Tuning a minibinder against alkyl hydroperoxide reductase C

Alkyl hydroperoxide reductase C is a bacterial enzyme that reduces peroxides. The site considered here combines a loop bearing exposed phenylalanines with a neighbouring helix, where nonpolar side chains lie among charged and polar ones.

The target sequence is: MKTVGDTLEAFTVTAAKPGFNQPEENGQSAFETITEHSFPGKWKIIYFYPKDFTFVCPTEIVEFSRLANAFAERGAVLLGGSSDNEFVKLAWRRAHKDLDKLNHYAFGDGQGSLIDQLGVRDQKARVALRATFIVDPDNVIQHVSVNNLNVGRNPEEILRILDGLQTGELCPCNRNIGGATL

The starting binder, 67 residues long, is: SPEEMSPEERNTMINELLVALDEMVDHGATVRKAESVIEKLEVFRRYMSEAQAARVDELIERARRND

All structures and binding effects described here are computed, and none is an experimental measurement.

The binder's first helix lies across target F53 in the loop and target F87, A91, R94 and A95 in the helix. Its second helix reaches target D84 and F55, and its opening loop also meets target F55. Each mutant is made from, and compared with, the best design so far, called the template. Residues belong to the binder unless marked as the target's.

The first mutation, M5L in the opening loop, is predicted to be helpful. Methionine has no lasting contact with the target, whereas leucine rests against target F55. A branched, less flexible side chain may settle more readily on that aromatic ring. This mutant becomes the template.

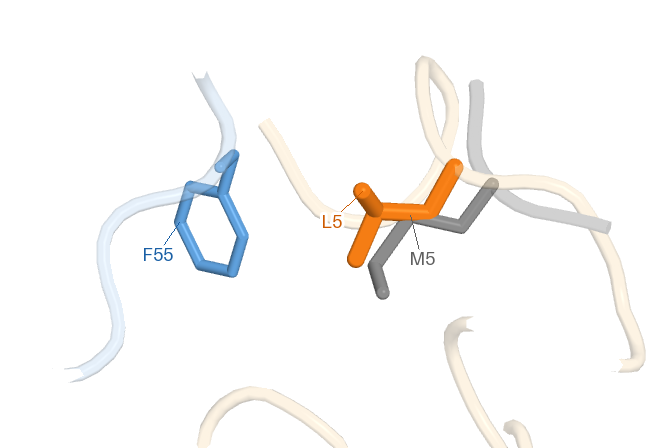
M5L is shown beside target F55, with the old side chain in gray, the new one in orange and target residues in blue. These views use one predicted model apiece and draw its polar contacts as dashes; some don't hold up in repeat predictions, and the text doesn't count them.

P2S with L5V, both in the same loop, comes out behind in the prediction. P2 and L5 both lie against target F55. Serine gives up that contact and only grazes target V56, while valine stays on target F55 and adds a hydrogen bond between their backbones. Contacts elsewhere are both gained and lost. Thinner nonpolar cover for the ring could explain the result, though neither mutation is tested alone. The template keeps P2 and L5.

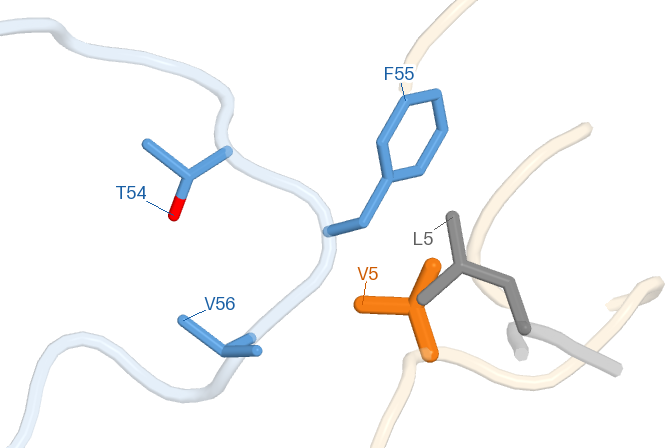
L5V is shown with target T54, F55 and V56.

L17F, in the first helix, is predicted to be very harmful. Leucine sits against target F53, but with phenylalanine the binder cannot be placed reliably on the target. Aromatic rings often pair well, so the likely difficulty is a lack of room. L17 stays.

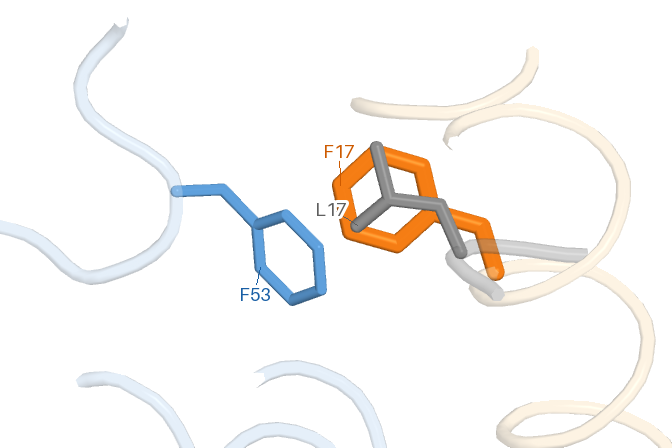
L17F is shown with target F53.

With E16T, also in the first helix, predicted affinity is much lower. Glutamate lies along target F53, A91, R94 and A95 and forms a salt bridge with the arginine. Threonine, short and neutral, keeps the nonpolar neighbours but loses target R94. E23 takes up a salt bridge to that arginine, apparently without making good the loss, and the template is unchanged.

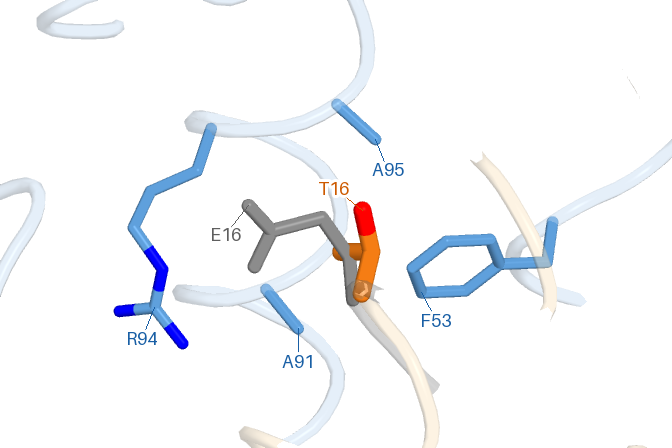
E16T is shown with target F53, A91, R94 and A95.

E23Q, further along the first helix, comes out ahead in the prediction. Both side chains touch target P23 and F87, and the only other change is that E16 leaves target F53, so the contacts do not explain the gain. Perhaps a neutral amide is easier than a charge to hold against these nonpolar rings. Q23 joins L5 in the template.

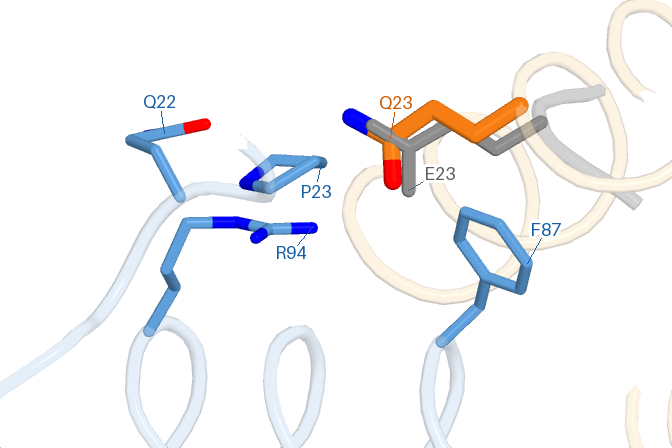
E23Q is shown with target Q22, P23, F87 and R94.

Made on this new template, the L17F mutant is predicted to bind far more weakly. This time phenylalanine does meet target F53, as leucine did, but P2 leaves target F55, E16 leaves target A91, and K40 loses its hydrogen bond to the backbone of target D52. Such scattered losses suggest that the larger ring shifts the whole binder. Leucine is retained.

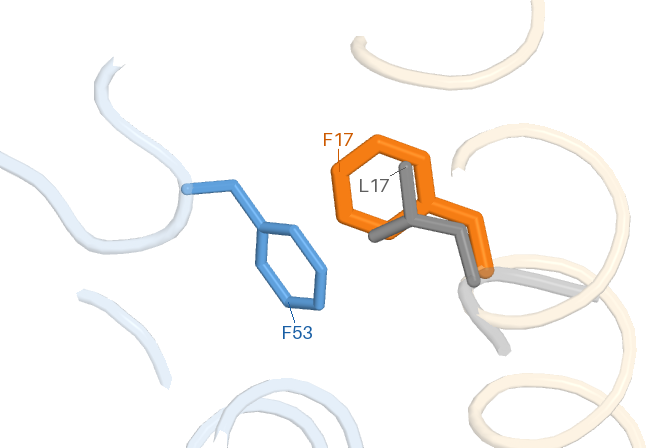
L17F is shown beside target F53.

The predicted effect of E16A with E50P is strongly negative. Alanine touches target F53, A91 and A95 but cannot form the salt bridge to target R94. Position 50, in the third helix, has no stable target contact before or after. The lost charge pair fits the threonine result, although proline may also disturb its helix. Neither mutation is kept.

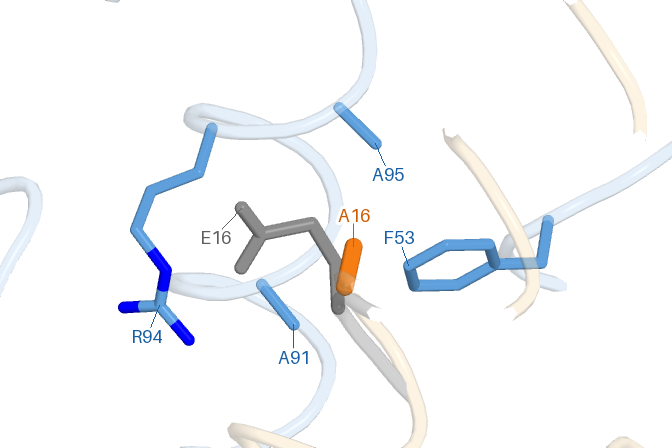
E16A is shown with target F53, A91, R94 and A95.

V31T with R32A, in the second helix, is predicted to bind more tightly. Neither position holds a contact with the target in either form. Nearby, however, K33 now lies against target N85 and forms a salt bridge with target E86, while Q23 gains a hydrogen bond to target Q22. The benefit seems indirect, perhaps an adjustment in how the helix sits, and cannot be assigned to one mutation. Both enter the template.

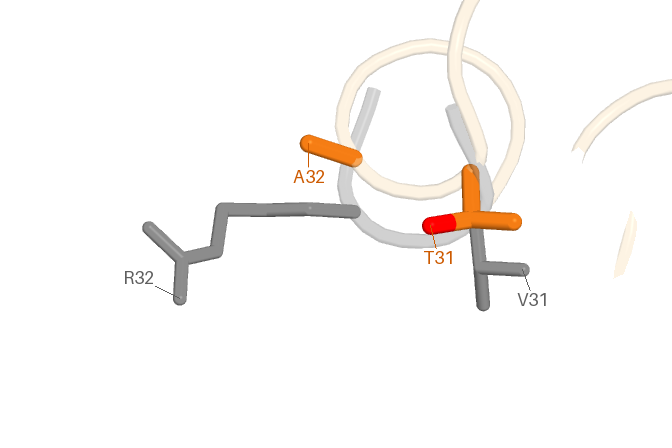
V31T and R32A are shown, with no target residue near enough to be drawn.

M24L, in the first helix, is predicted to be harmful. Leucine touches target N85 and F87 just as methionine does, but Q23 loses its hydrogen bond to target Q22 and K33 draws away from target N85. The exchange that suited position 5 fares differently here, possibly because an unbranched chain fits better among these neighbours. M24 remains.

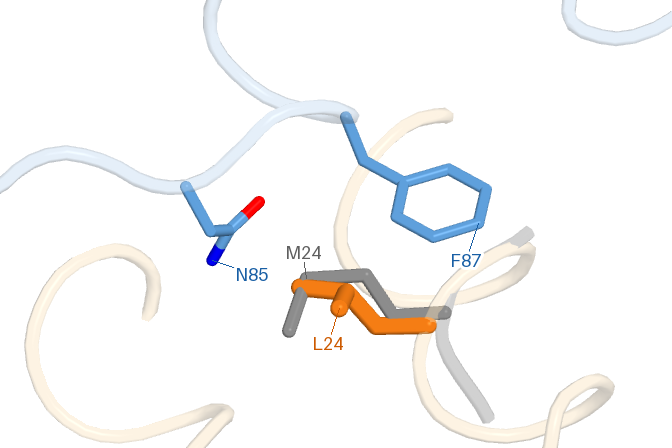
M24L is shown with target N85 and F87.

E16T, repeated on the current template, comes out far behind in the prediction. The salt bridge to target R94 disappears again, and as before T12 leaves target A95 and A20 leaves target F87. Q23 now hydrogen bonds to the arginine, but this appears to be a poor substitute for glutamate, which stays.

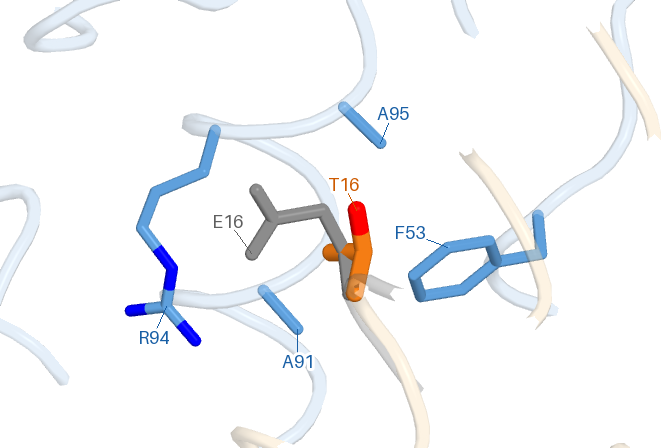
E16T is shown among target F53, A91, R94 and A95.

Pairing E16D with K40R, in the first and second helices, makes predicted affinity much lower. In the template, E16 pairs with target R94, while K40 forms a salt bridge with target D84 and a hydrogen bond to the backbone of target D52. The mutant has no dependable modelled position, so its contacts are unknown. Both charges are preserved, which suggests that reach or shape matters at one or both positions. The pair is dropped.

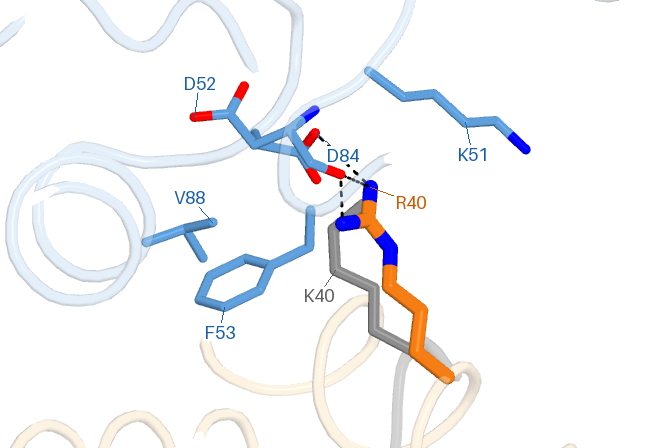
K40R is shown with target K51, D52, F53, D84 and V88.

Q23M has a strongly negative predicted effect. Methionine still lies against target P23 and F87 but lacks the amide that bonds to target Q22. K33 also loses its hold on target N85 and E86, and K40 fits less closely against target D84. Nonpolar contact alone seems insufficient at position 23, and the template keeps glutamine.

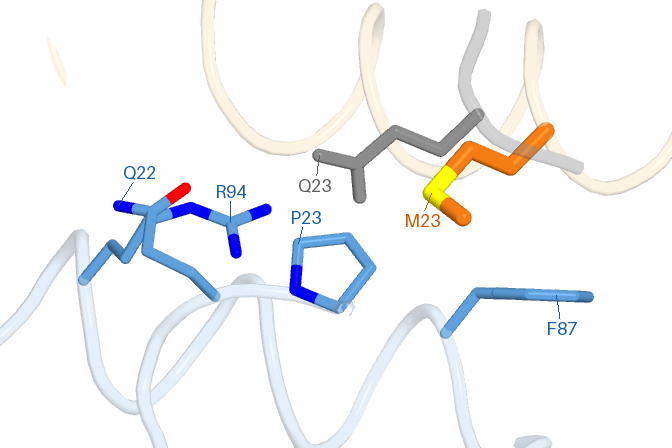
Q23M is shown with target Q22, P23, F87 and R94.

The mutant combining Q23E and M24Q is predicted to bind more weakly. Glutamate trades the hydrogen bond to target Q22 for a salt bridge with target R94. Glutamine at position 24 stays on target F87 and hydrogen bonds to target N85, which methionine simply touched. The second helix gains contacts too. New polar bonds must repay the cost of shedding water, and these may not. Neither mutation is carried forward.

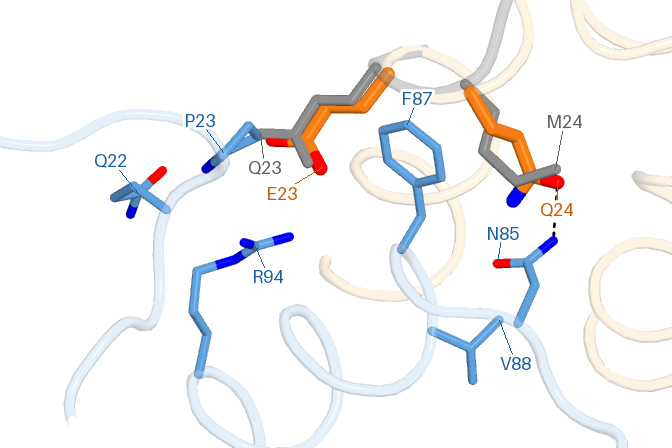
Q23E and M24Q are shown with target Q22, P23, N85, F87, V88 and R94.

Q23E with E35Y also comes out behind in the prediction. Position 23 again exchanges target Q22 for target R94, while position 35, in the second helix, makes no lasting target contact as either residue. Tyrosine may play a part, but the result agrees with the earlier single mutation that favored glutamine over glutamate. The template stands.

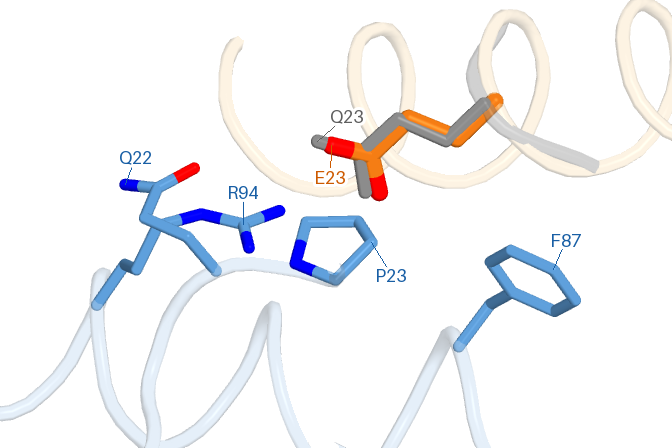
Q23E is shown with target Q22, P23, F87 and R94.

S36N, in the second helix, is predicted to be harmless, finishing about level with the template. Serine only brushes target N85, whereas asparagine hydrogen bonds to target D84 and N85, including the latter's backbone. These bonds may merely replace similar ones made with water. With no clear gain, S36 stays.

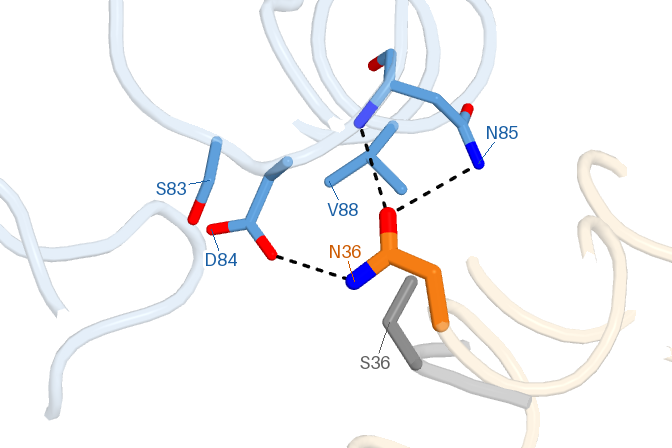
S36N is shown with target S83, D84, N85 and V88.

For A20R, in the first helix, predicted affinity is far lower. Alanine tucks against target F87, and the arginine mutant yields no trustworthy arrangement of the complex. A long, charged side chain probably cannot fit where the binder and target helices approach so closely. A20 is kept.

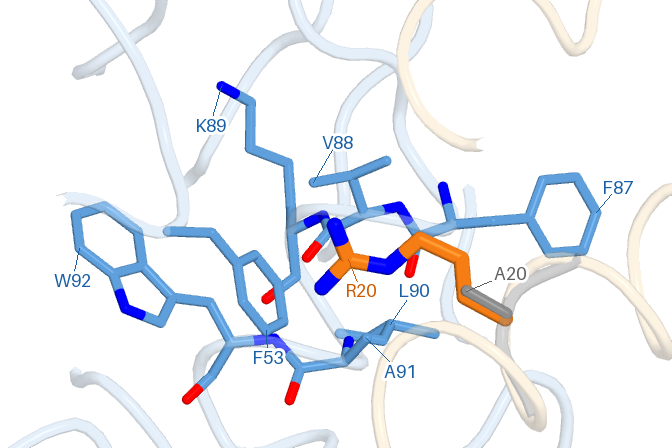
A20R is overlaid on the earlier design's pose, with target residues including F53, F87, V88, A91 and W92.

E16R is predicted to be very harmful. Arginine reaches target F53, R94 and A95, but puts a positive charge beside target R94, where glutamate supplied a negative one. Repulsion in place of attraction is a likely cause, in keeping with the other replacements that lose this salt bridge. The template retains E16.

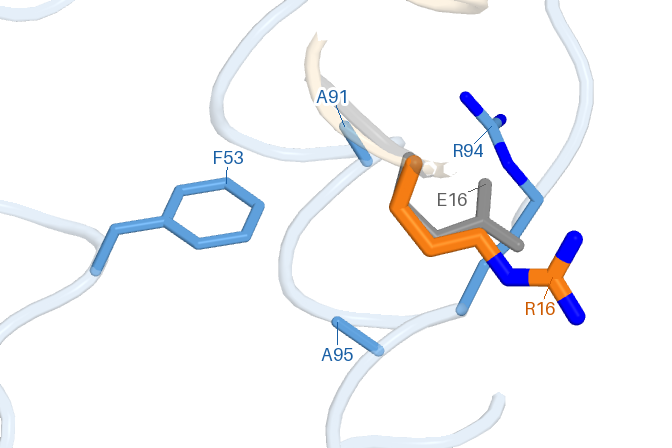
E16R is shown with target F53, A91, R94 and A95.

T12W with V37T, in the first and second helices, is predicted to bind much more weakly. T12 touches target A95, and tryptophan extends that contact to target R94. V37 only skims target N85 and V88, whereas threonine hydrogen bonds to the former and rests on the latter. These added contacts do not explain the loss. Tryptophan might crowd the arginine, or threonine might suit its helix less well, but the pair cannot distinguish these possibilities. Neither is adopted.

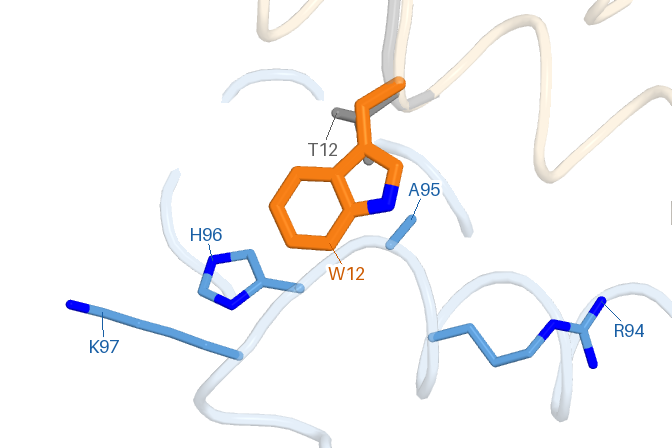
T12W is shown with target R94, A95, H96 and K97.

The best design overall carries M5L, E23Q, V31T and R32A. It comes out far ahead of the starting binder in the prediction, and its interface is modelled with confidence.

Its sequence is: SPEELSPEERNTMINELLVALDQMVDHGATTAKAESVIEKLEVFRRYMSEAQAARVDELIERARRND

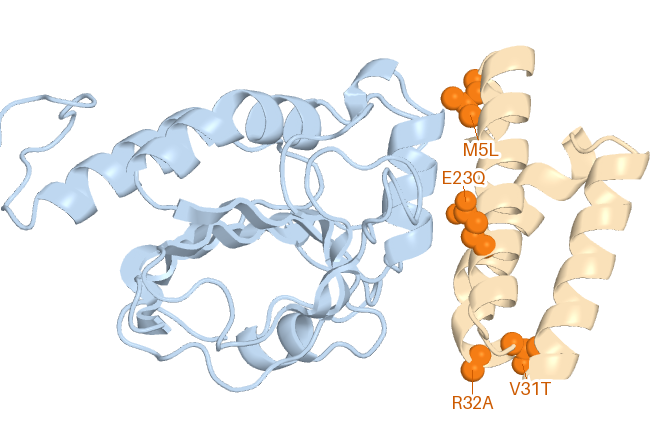
The whole final complex is shown with the target in pale blue, the binder in pale orange and the side chains that differ from the start as orange spheres.

Against this target, the predictions favor well-fitted cover for the exposed phenylalanines: P2, L5 and F44 on target F55, M13 and L17 on target F53, and A20, M24 and H27 on target F87. Among the side chains compared, they prefer leucine at positions 5 and 17, small alanine at 20 and flexible methionine at 24. Around this core they favor glutamate at 16 for target R94 and neutral, polar glutamine at 23 beside target Q22 and P23. The best design also has T12 on target A95, K40 at target D84 and D52, and K33 at target E86, a pairing present once T31 and A32 are introduced together.

The predictions argue against extra bulk at 17 or 20, removing or reversing the charge at 16, and a purely nonpolar or acidic side chain at 23. With less certainty, since the mutations came in pairs, they also disfavor trimming the opening loop's side chains, tryptophan at 12, and changing the reach of the charges at 16 and 40. Additional hydrogen bonds or salt bridges do not by themselves raise predicted affinity.